Interviewer: What surface of the target does the binder cover?

Designer: The target is a bacterial pyridoxamine 5'-phosphate oxidase N-terminal domain-containing protein. The binder, an 88-residue minibinder, lies across an aromatic-rich helix, the neighbouring strands and a charged patch. All structures and binding effects here are predicted by computation, not measured.

Interviewer: The target sequence is: MTAKLKKEIFAYFKQTQPVYLATNDGNEPRVRPVTLIWFEEKFWIATGSSDAKVKQLFSNDNIEFCLPIKDDKNMGYIRGAGIAEIMEDLVTRTKIADNIEFIKHFWQDPSDPDFVLLHIDLQEIEYLPIGQMLATRMKI

The starting binder is: MSREEKEEKLKRIFKIFQAILNGELFPNFDVDPDDEESSDAASAAVRRLERLLEEFKELIEEVGSISEEDRRVIERMSSMLRRSSSKR

A model of the two together, with the target as the first chain:
Amino acid sequence: MTAKLKKEIFAYFKQTQPVYLATNDGNEPRVRPVTLIWFEEKFWIATGSSDAKVKQLFSNDNIEFCLPIKDDKNMGYIRGAGIAEIMEDLVTRTKIADNIEFIKHFWQDPSDPDFVLLHIDLQEIEYLPIGQMLATRMKI
Amino acid sequence: MSREEKEEKLKRIFKIFQAILNGELFPNFDVDPDDEESSDAASAAVRRLERLLEEFKELIEEVGSISEEDRRVIERMSSMLRRSSSKR
């Protein structure tokens, strides 16, 4: 992936934004919207420990997210595939909770056992630029 | 807490509610209907949002009525949370 293309793709990621996250439930695909966090050049997701996606990730940590992108007339997307890692260390959990506003309103203490922080180890991107018909796939 | 600090906190909470109402934040939990722990976690999440809404209302009262936008946000969040709580 060229530096130009990477810069173009990564310009679409905001600190927080909705994406559709796919997980595995045995042989069944599951998908739901989540808030994707882009912070310190890494992707994170904050979720509750009893959420179905957490149990699914224990069994199979492979994920893919889809970020639809658009302008007034046309659409495209960015699909990110990789591994979801549960972050247990308090230093990382505290740093993310302190810098991502919505987290502290949902979990007041970064050591709350209901607070699950996922790091997304992104391994592959598929990019369909707005208004185009052919996507490019690249490994990271 | 000073008036200025209360107004700043109101702005932050307002942004959170607007993001939820606009579909930019998803506070909804991935509920498994066959898993009682999952349902309990979703109920806990609703209660957290209810507490945040009460804090927002309290701050508005302490500062005084601020805007029509605040009123609309309260109405929409209250309606959403009421529908979620009535399932119990």
């Amino acid at each position: 992936m060229t530096a130009k293309l990477k810069k173009e793709i990564f310009a679409y990621f905001k600190q927080t934004q909705p994406v559709y996250l796919a997980t595995n439930d045995g042989n069944e695909p599951r998908v739901r919207p989540v808030t994707l966090i882009w912070f310190e050049e890494k992707f994170w997701i904050a979720t509750g420990s009893s959420d179905a996606k957490v149990k699914q990730l224990f069994s199979n940590d492979n994920i893919e997210f889809c970020l639809p992108i658009k302008d007034d007339k046309n659409m495209g997307y960015i699909r990110g595939a990789g591994i979801a890692e549960i972050m247990e260390d308090l230093v990382t959990r505290t740093k993310i909770a302190d810098n991502i506003e919505f987290i502290k309103h949902f979990w007041q203490d970064p050591s709350d056992p209901d607070f699950v922080l996922l790091h997304i180890d992104l391994q592959e991107i598929e990019y369909l630029p707005i208004g185009q018909m052919l996507a490019t796939r690249m490994k990271i | 807490m000073s008036r200025e600090e209360k107004e700043e906190k109101l702005k932050r909470i307002f942004k959170i509610f607007q993001a939820i109402l606009n579909g930019e934040l998803f506070p909804n939990f991935d509920v498994d209907p066959d898993d009682e722990e999952s349902s309990d976690a979703a109920s806990a999440a609703v209660r957290r949002l209810e507490r945040l809404l009460e804090e927002f209302k309290e701050l508005i009262e302490e500062v005084g009525s601020i805007s029509e936008e605040d009123r609309r946000v309260i109405e929409r969040m209250s309606s959403m949370l009421r529908r979620s709580s009535s399932k119990r």

Each variant is compared with the best design so far. What happens with binder Asp30 to Asn, Asp32 to Lys and Leu52 to Phe?

Designer: The variant comes out behind in the prediction, with no reliable pose. Loop residue Asp30 originally forms a salt bridge with target Arg32, which neutral Asn cannot keep. That may matter, but Asp32, near target Ala52, and Leu52, against target His105, change too.

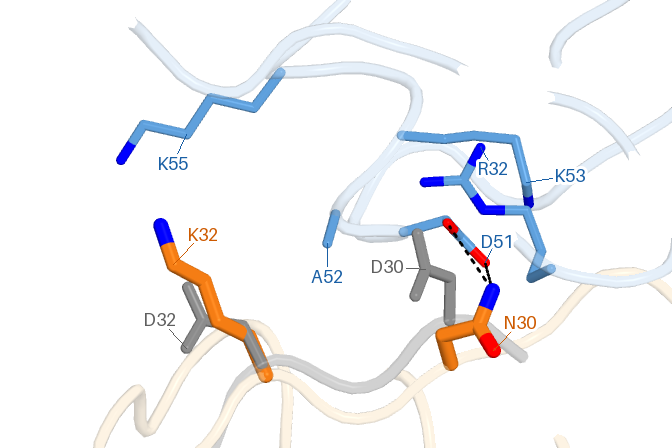
Asp30 to Asn and Asp32 to Lys near target Arg32 and Ala52, with old side chains gray, new ones orange and target residues blue. Each close-up shows one of several predicted models, with close polar atoms joined by dashes; the discussion ignores those that don't recur across predictions.

Interviewer: What about Arg12 to Lys with Asn28 to Gly?

Designer: The modelled interaction gets stronger, and both are kept. In the first helix, Lys12 still touches target Glu101 but loses arginine's salt bridge, while Gly28 brushes the target around Asp51. Glycine may let the loop settle closer, though neither substitution is tested alone.

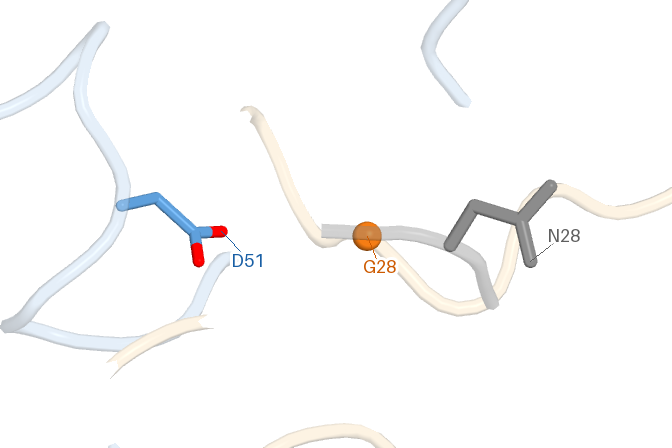
Asn28 to Gly beside target Asp51.

Interviewer: And Leu25 to Ile, Phe26 to Asn and Phe29 to Pro, all in the loop?

Designer: Together they are predicted to be beneficial and carry forward. Ile25 keeps target Phe102 and trades Thr35 for Phe106. Asn26 gives up target Pro18 but retains the backbone hydrogen bond to Thr35, so a ring seems unnecessary there. Position 29 still only grazes the target.

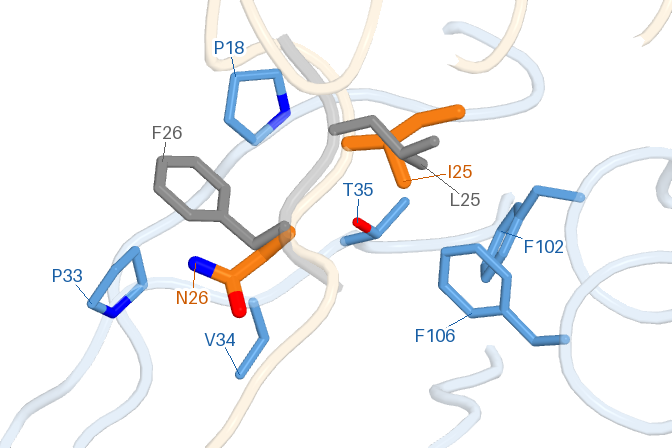
Phe26 to Asn and Leu25 to Ile among target Pro33, Thr35, Phe102 and Phe106.

Interviewer: Next, Glu24 to Leu, Asn26 to His and Arg48 to Lys?

Designer: This comes out far behind in the prediction, without a dependable pose. Glu24 is peripheral, but Asn26 sits against the target's strand, and Arg48, in the second helix, lies on target Phe106 and Trp107 while pairing with Asp114. Lysine keeps the charge but lacks the flat guanidinium group that suits aromatic rings, one possible cause.

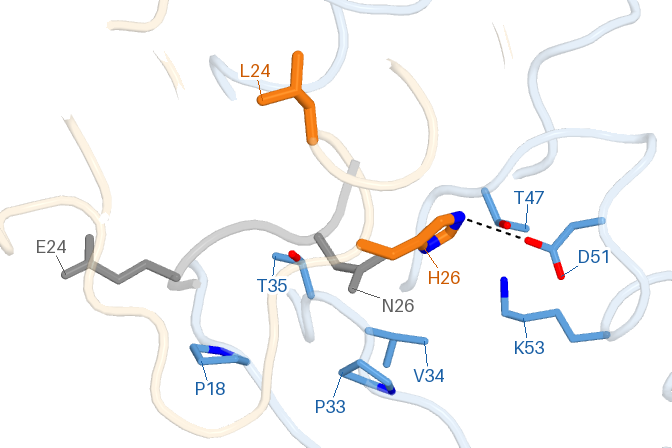
Asn26 to His and Glu24 to Leu near target Pro18, Pro33 and Thr35.

Interviewer: How about Ile13 to Val, Ile16 to Val, Gly28 to Gln and Asp40 to Lys?

Designer: The prediction puts this ahead, so all four stay. Both valines draw back from target His105, which gains a hydrogen bond from binder Glu55, and Val16 still meets target Glu101 and Phe102. Smaller side chains may help the helix seat itself. Gln28 and Lys40 make little or no contact.

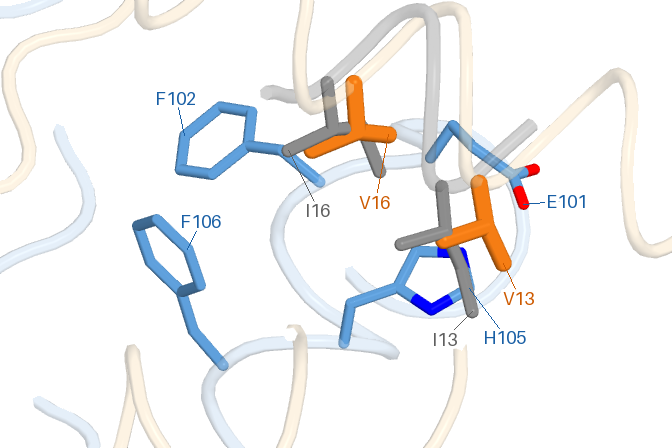
Ile16 to Val and Ile13 to Val facing target Glu101, Phe102 and His105.

Interviewer: What do Pro27 to Leu and Ala41 to Asn do?

Designer: The modelled interaction gets weaker. Leu27 reaches target Phe102 and Phe106, but binder Ile25 loses Phe106. Asn41, like alanine, rests on target Ser50, where its extra bulk may fit poorly. Either substitution could be responsible.

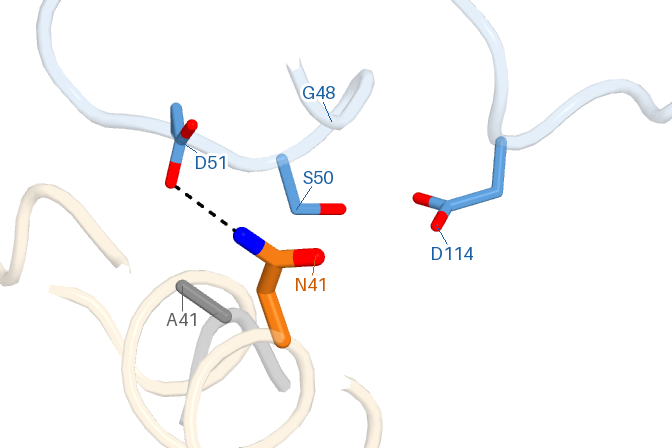
Ala41 to Asn beside target Ser50 and Asp51.

Interviewer: And Phe17 to Leu alone?

Designer: It is predicted to be beneficial and is retained. Neither side chain at this first-helix position has a lasting target contact, so the effect is presumably indirect. Binder Leu49 gains target Phe106 as Ile25 loses it, and Asn26 regains target Val34.

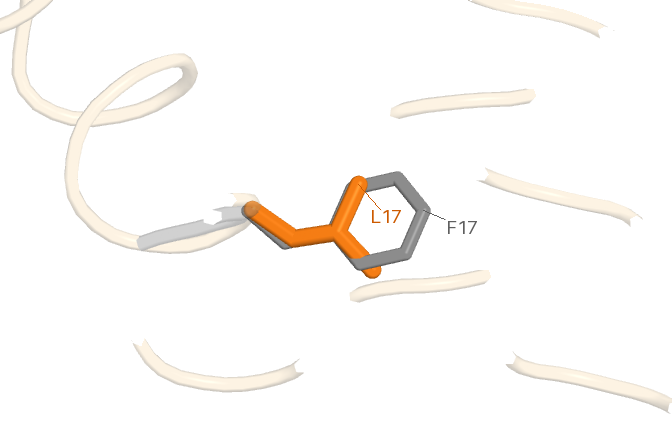
Phe17 to Leu, with no target residue close enough to draw.

Interviewer: What of Val16 to Glu, Ile25 to Val and Ala41 to Ser?

Designer: These are predicted to be strongly deleterious, and no convincing pose emerges. Glu16 would put a negative charge beside target Glu101 and the nonpolar Phe102, a plausible penalty. But Val25 also offers less to Phe102, and Ser41 alters the contact with target Ser50.

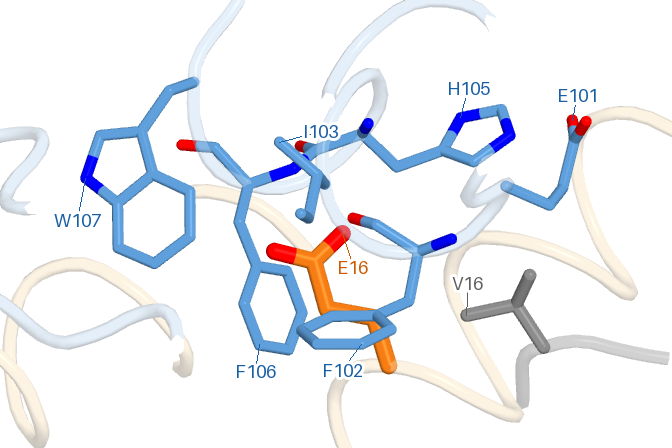
Val16 to Glu, laid onto the earlier design's pose, near target Glu101 and Phe102.

Interviewer: Then Pro27 to Val with Ser85 to Lys?

Designer: The variant comes out ahead in the prediction and becomes the best design so far. Val27 settles on target Phe106, which proline only skims, while binder Ile25 gains target Thr35 and Asn26 gains Pro18. Position 85, in the third helix, stays off the interface, so valine is the likelier contributor.

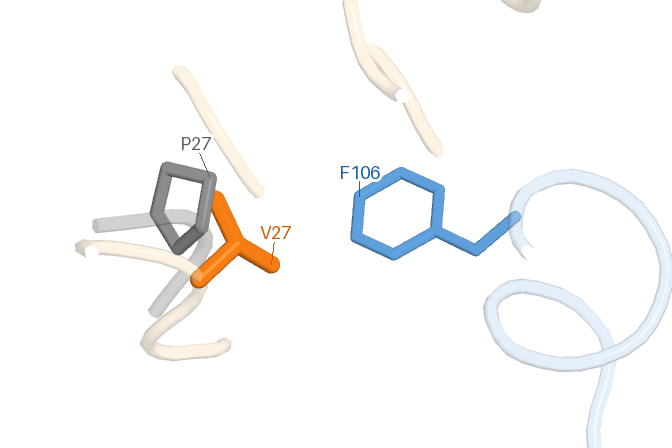
Pro27 to Val against target Phe106.

Interviewer: What about Met1 to Glu, Val27 to Pro and Glu37 to Asp?

Designer: The modelled interaction weakens. Asp37 gains a salt bridge to target Lys55, and position 1 stays clear of the target. With proline back, the hold on target Phe106 fades and the loop's Thr35 and Pro18 contacts go, again suggesting that valine suits position 27.

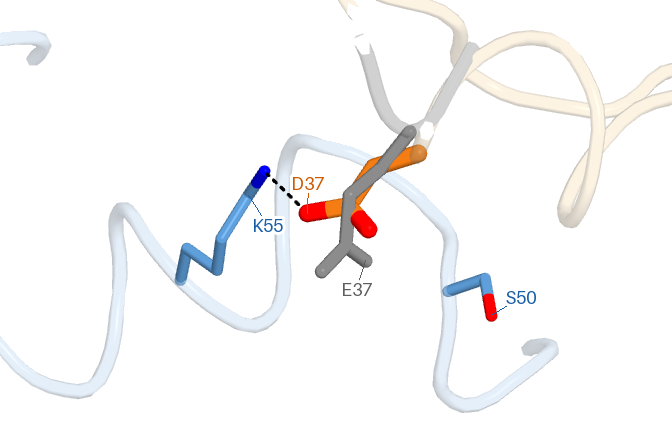
Glu37 to Asp near target Ser50 and Lys55.

Interviewer: And Asp35 to His with Leu49 to Phe?

Designer: That pair falls behind in the prediction. In the loop, His35 touches more of the target, including a hydrogen bond to Ser50's backbone, but forfeits the salt bridge with Lys55. Phe49 meets target Phe106 as leucine does. The lost charge pairing may outweigh the added contact.

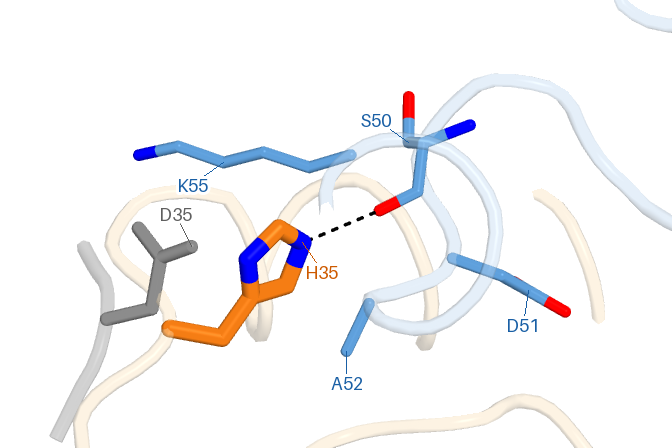
Asp35 to His near target Ser50, Ala52 and Lys55.

Interviewer: How does Leu52 to Ala fare?

Designer: It is predicted to be about neutral and is not adopted. This second-helix position shifts from target His105 to Phe106, while binder Val13 and Val16 close in on His105, perhaps compensating.

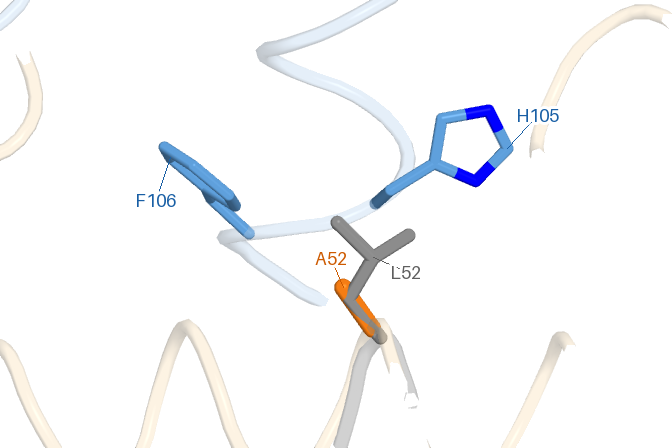
Leu52 to Ala beside target His105 and Phe106.

Interviewer: What about Val13 to His, Val16 to Phe, Gln28 to Tyr and Ala44 to Tyr?

Designer: The modelled interaction gets much weaker. His13 and Phe16 press on target His105, Tyr44 reaches target Ser50 and Asp114, and Tyr28 finds no stable partner. Meanwhile binder positions 12 and 16 lose target Glu101, and the loop loses Thr35 and Pro18. The added bulk may displace the binder.

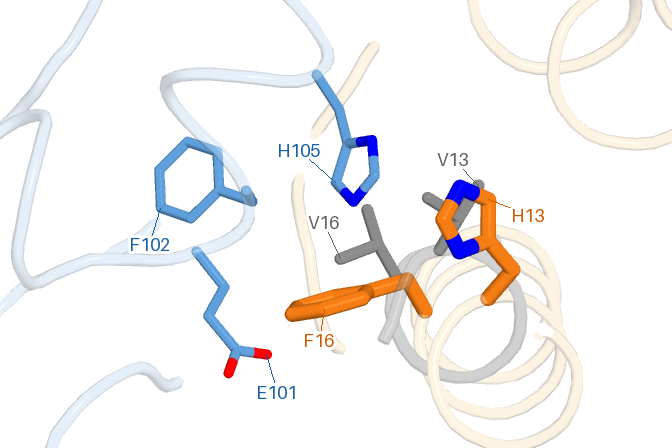
Val16 to Phe and Val13 to His facing target Glu101, Phe102 and His105.

Interviewer: And Ile25 to Leu with Ser84 to Met?

Designer: The prediction places this ahead, and both are kept. Leu25, the starting residue restored, holds target Phe102 and exchanges Thr35 for Thr16. Position 84 remains away from the target. Leucine may suit the remodelled loop, though the contacts don't clearly explain the gain.

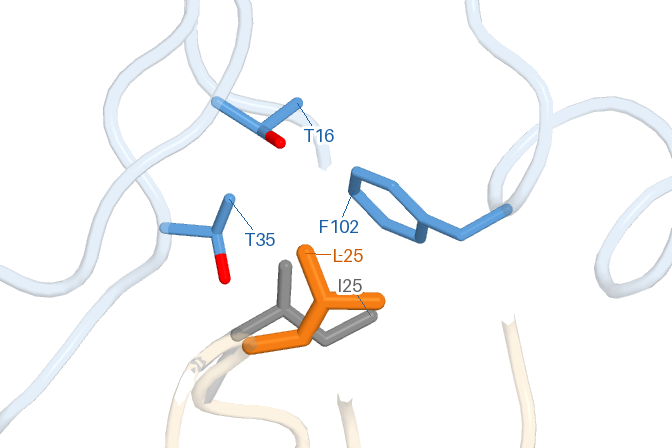
Ile25 to Leu among target Thr16, Thr35 and Phe102.

Interviewer: What happens with Leu25 to Ser and Arg48 to Ala?

Designer: They are predicted to be highly deleterious, leaving the pose uncertain. Serine removes the nonpolar bulk against target Phe102, and alanine can neither cover target Phe106 and Trp107 nor pair with Asp114. Either loss could be enough.

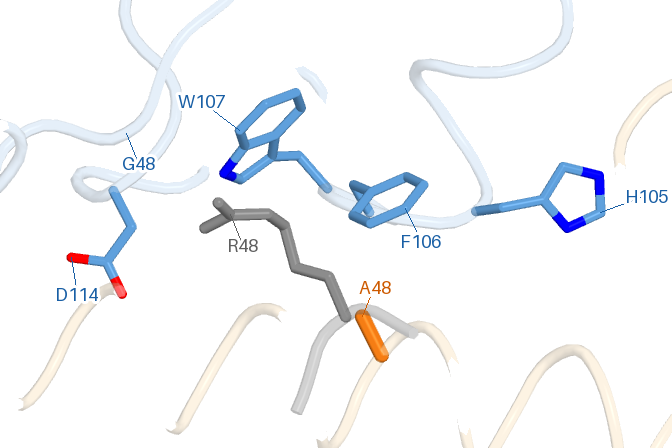
Arg48 to Ala near target Phe106, Trp107 and Asp114.

Interviewer: And Glu24 to Trp, Asn26 to Leu and Ala41 to His?

Designer: This lands far behind in the prediction, with no trustworthy pose. Asn26 hydrogen-bonds to the backbone of target Val34, which leucine's side chain cannot do. Trp24 and His41 add bulk near target Pro18 and Ser50, respectively, so the cause is unresolved.

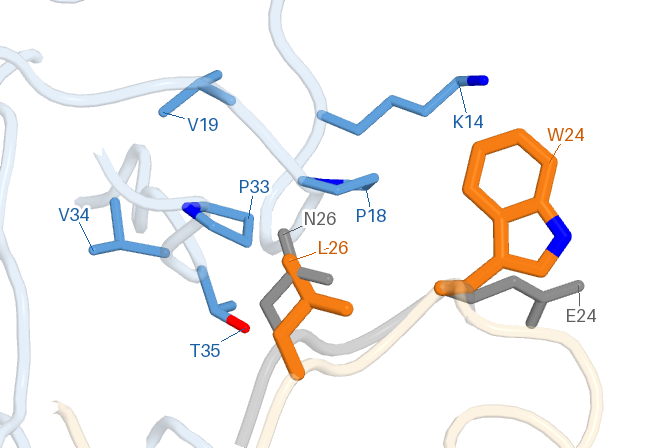
Asn26 to Leu and Glu24 to Trp near target Pro18, Val34 and Thr35.

Interviewer: Which design is best overall?

Designer: The variant that adds Ile25 to Leu and Ser84 to Met. It is predicted to be far ahead of the start, with a confidently modelled interface.

Its sequence is: MSREEKEEKLKKVFKVLQAILNGELNVQPDVDPDDEESSKAASAAVRRLERLLEEFKELIEEVGSISEEDRRVIERMSSMLRRMKSKR

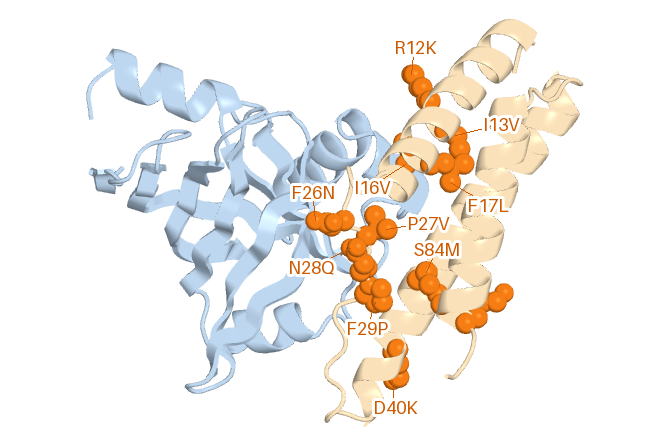
The final complex, target pale blue and binder pale orange, with side chains that differ from the start as orange spheres.

Interviewer: So what does this target want from a binder?

Designer: The predictions favor modest nonpolar side chains around target Phe102 and Phe106, supplied by binder Val16, Ile20, Leu25, Val27 and Leu49. They favor Asn26 hydrogen-bonding along the target's strand, and a small Ala41 against target Ser50. Charges should be complementary: binder Asp30 with target Arg32 and Lys53, binder Asp35 with target Lys55, and binder Arg48 with target Asp114 beside the aromatic rings.

They disfavor removing those charge pairs, placing an acid at binder position 16, or crowding positions 13, 16 and 41. Most substitutions come in groups, so these preferences are inferences, but extra contact alone repeatedly fails to improve predicted binding.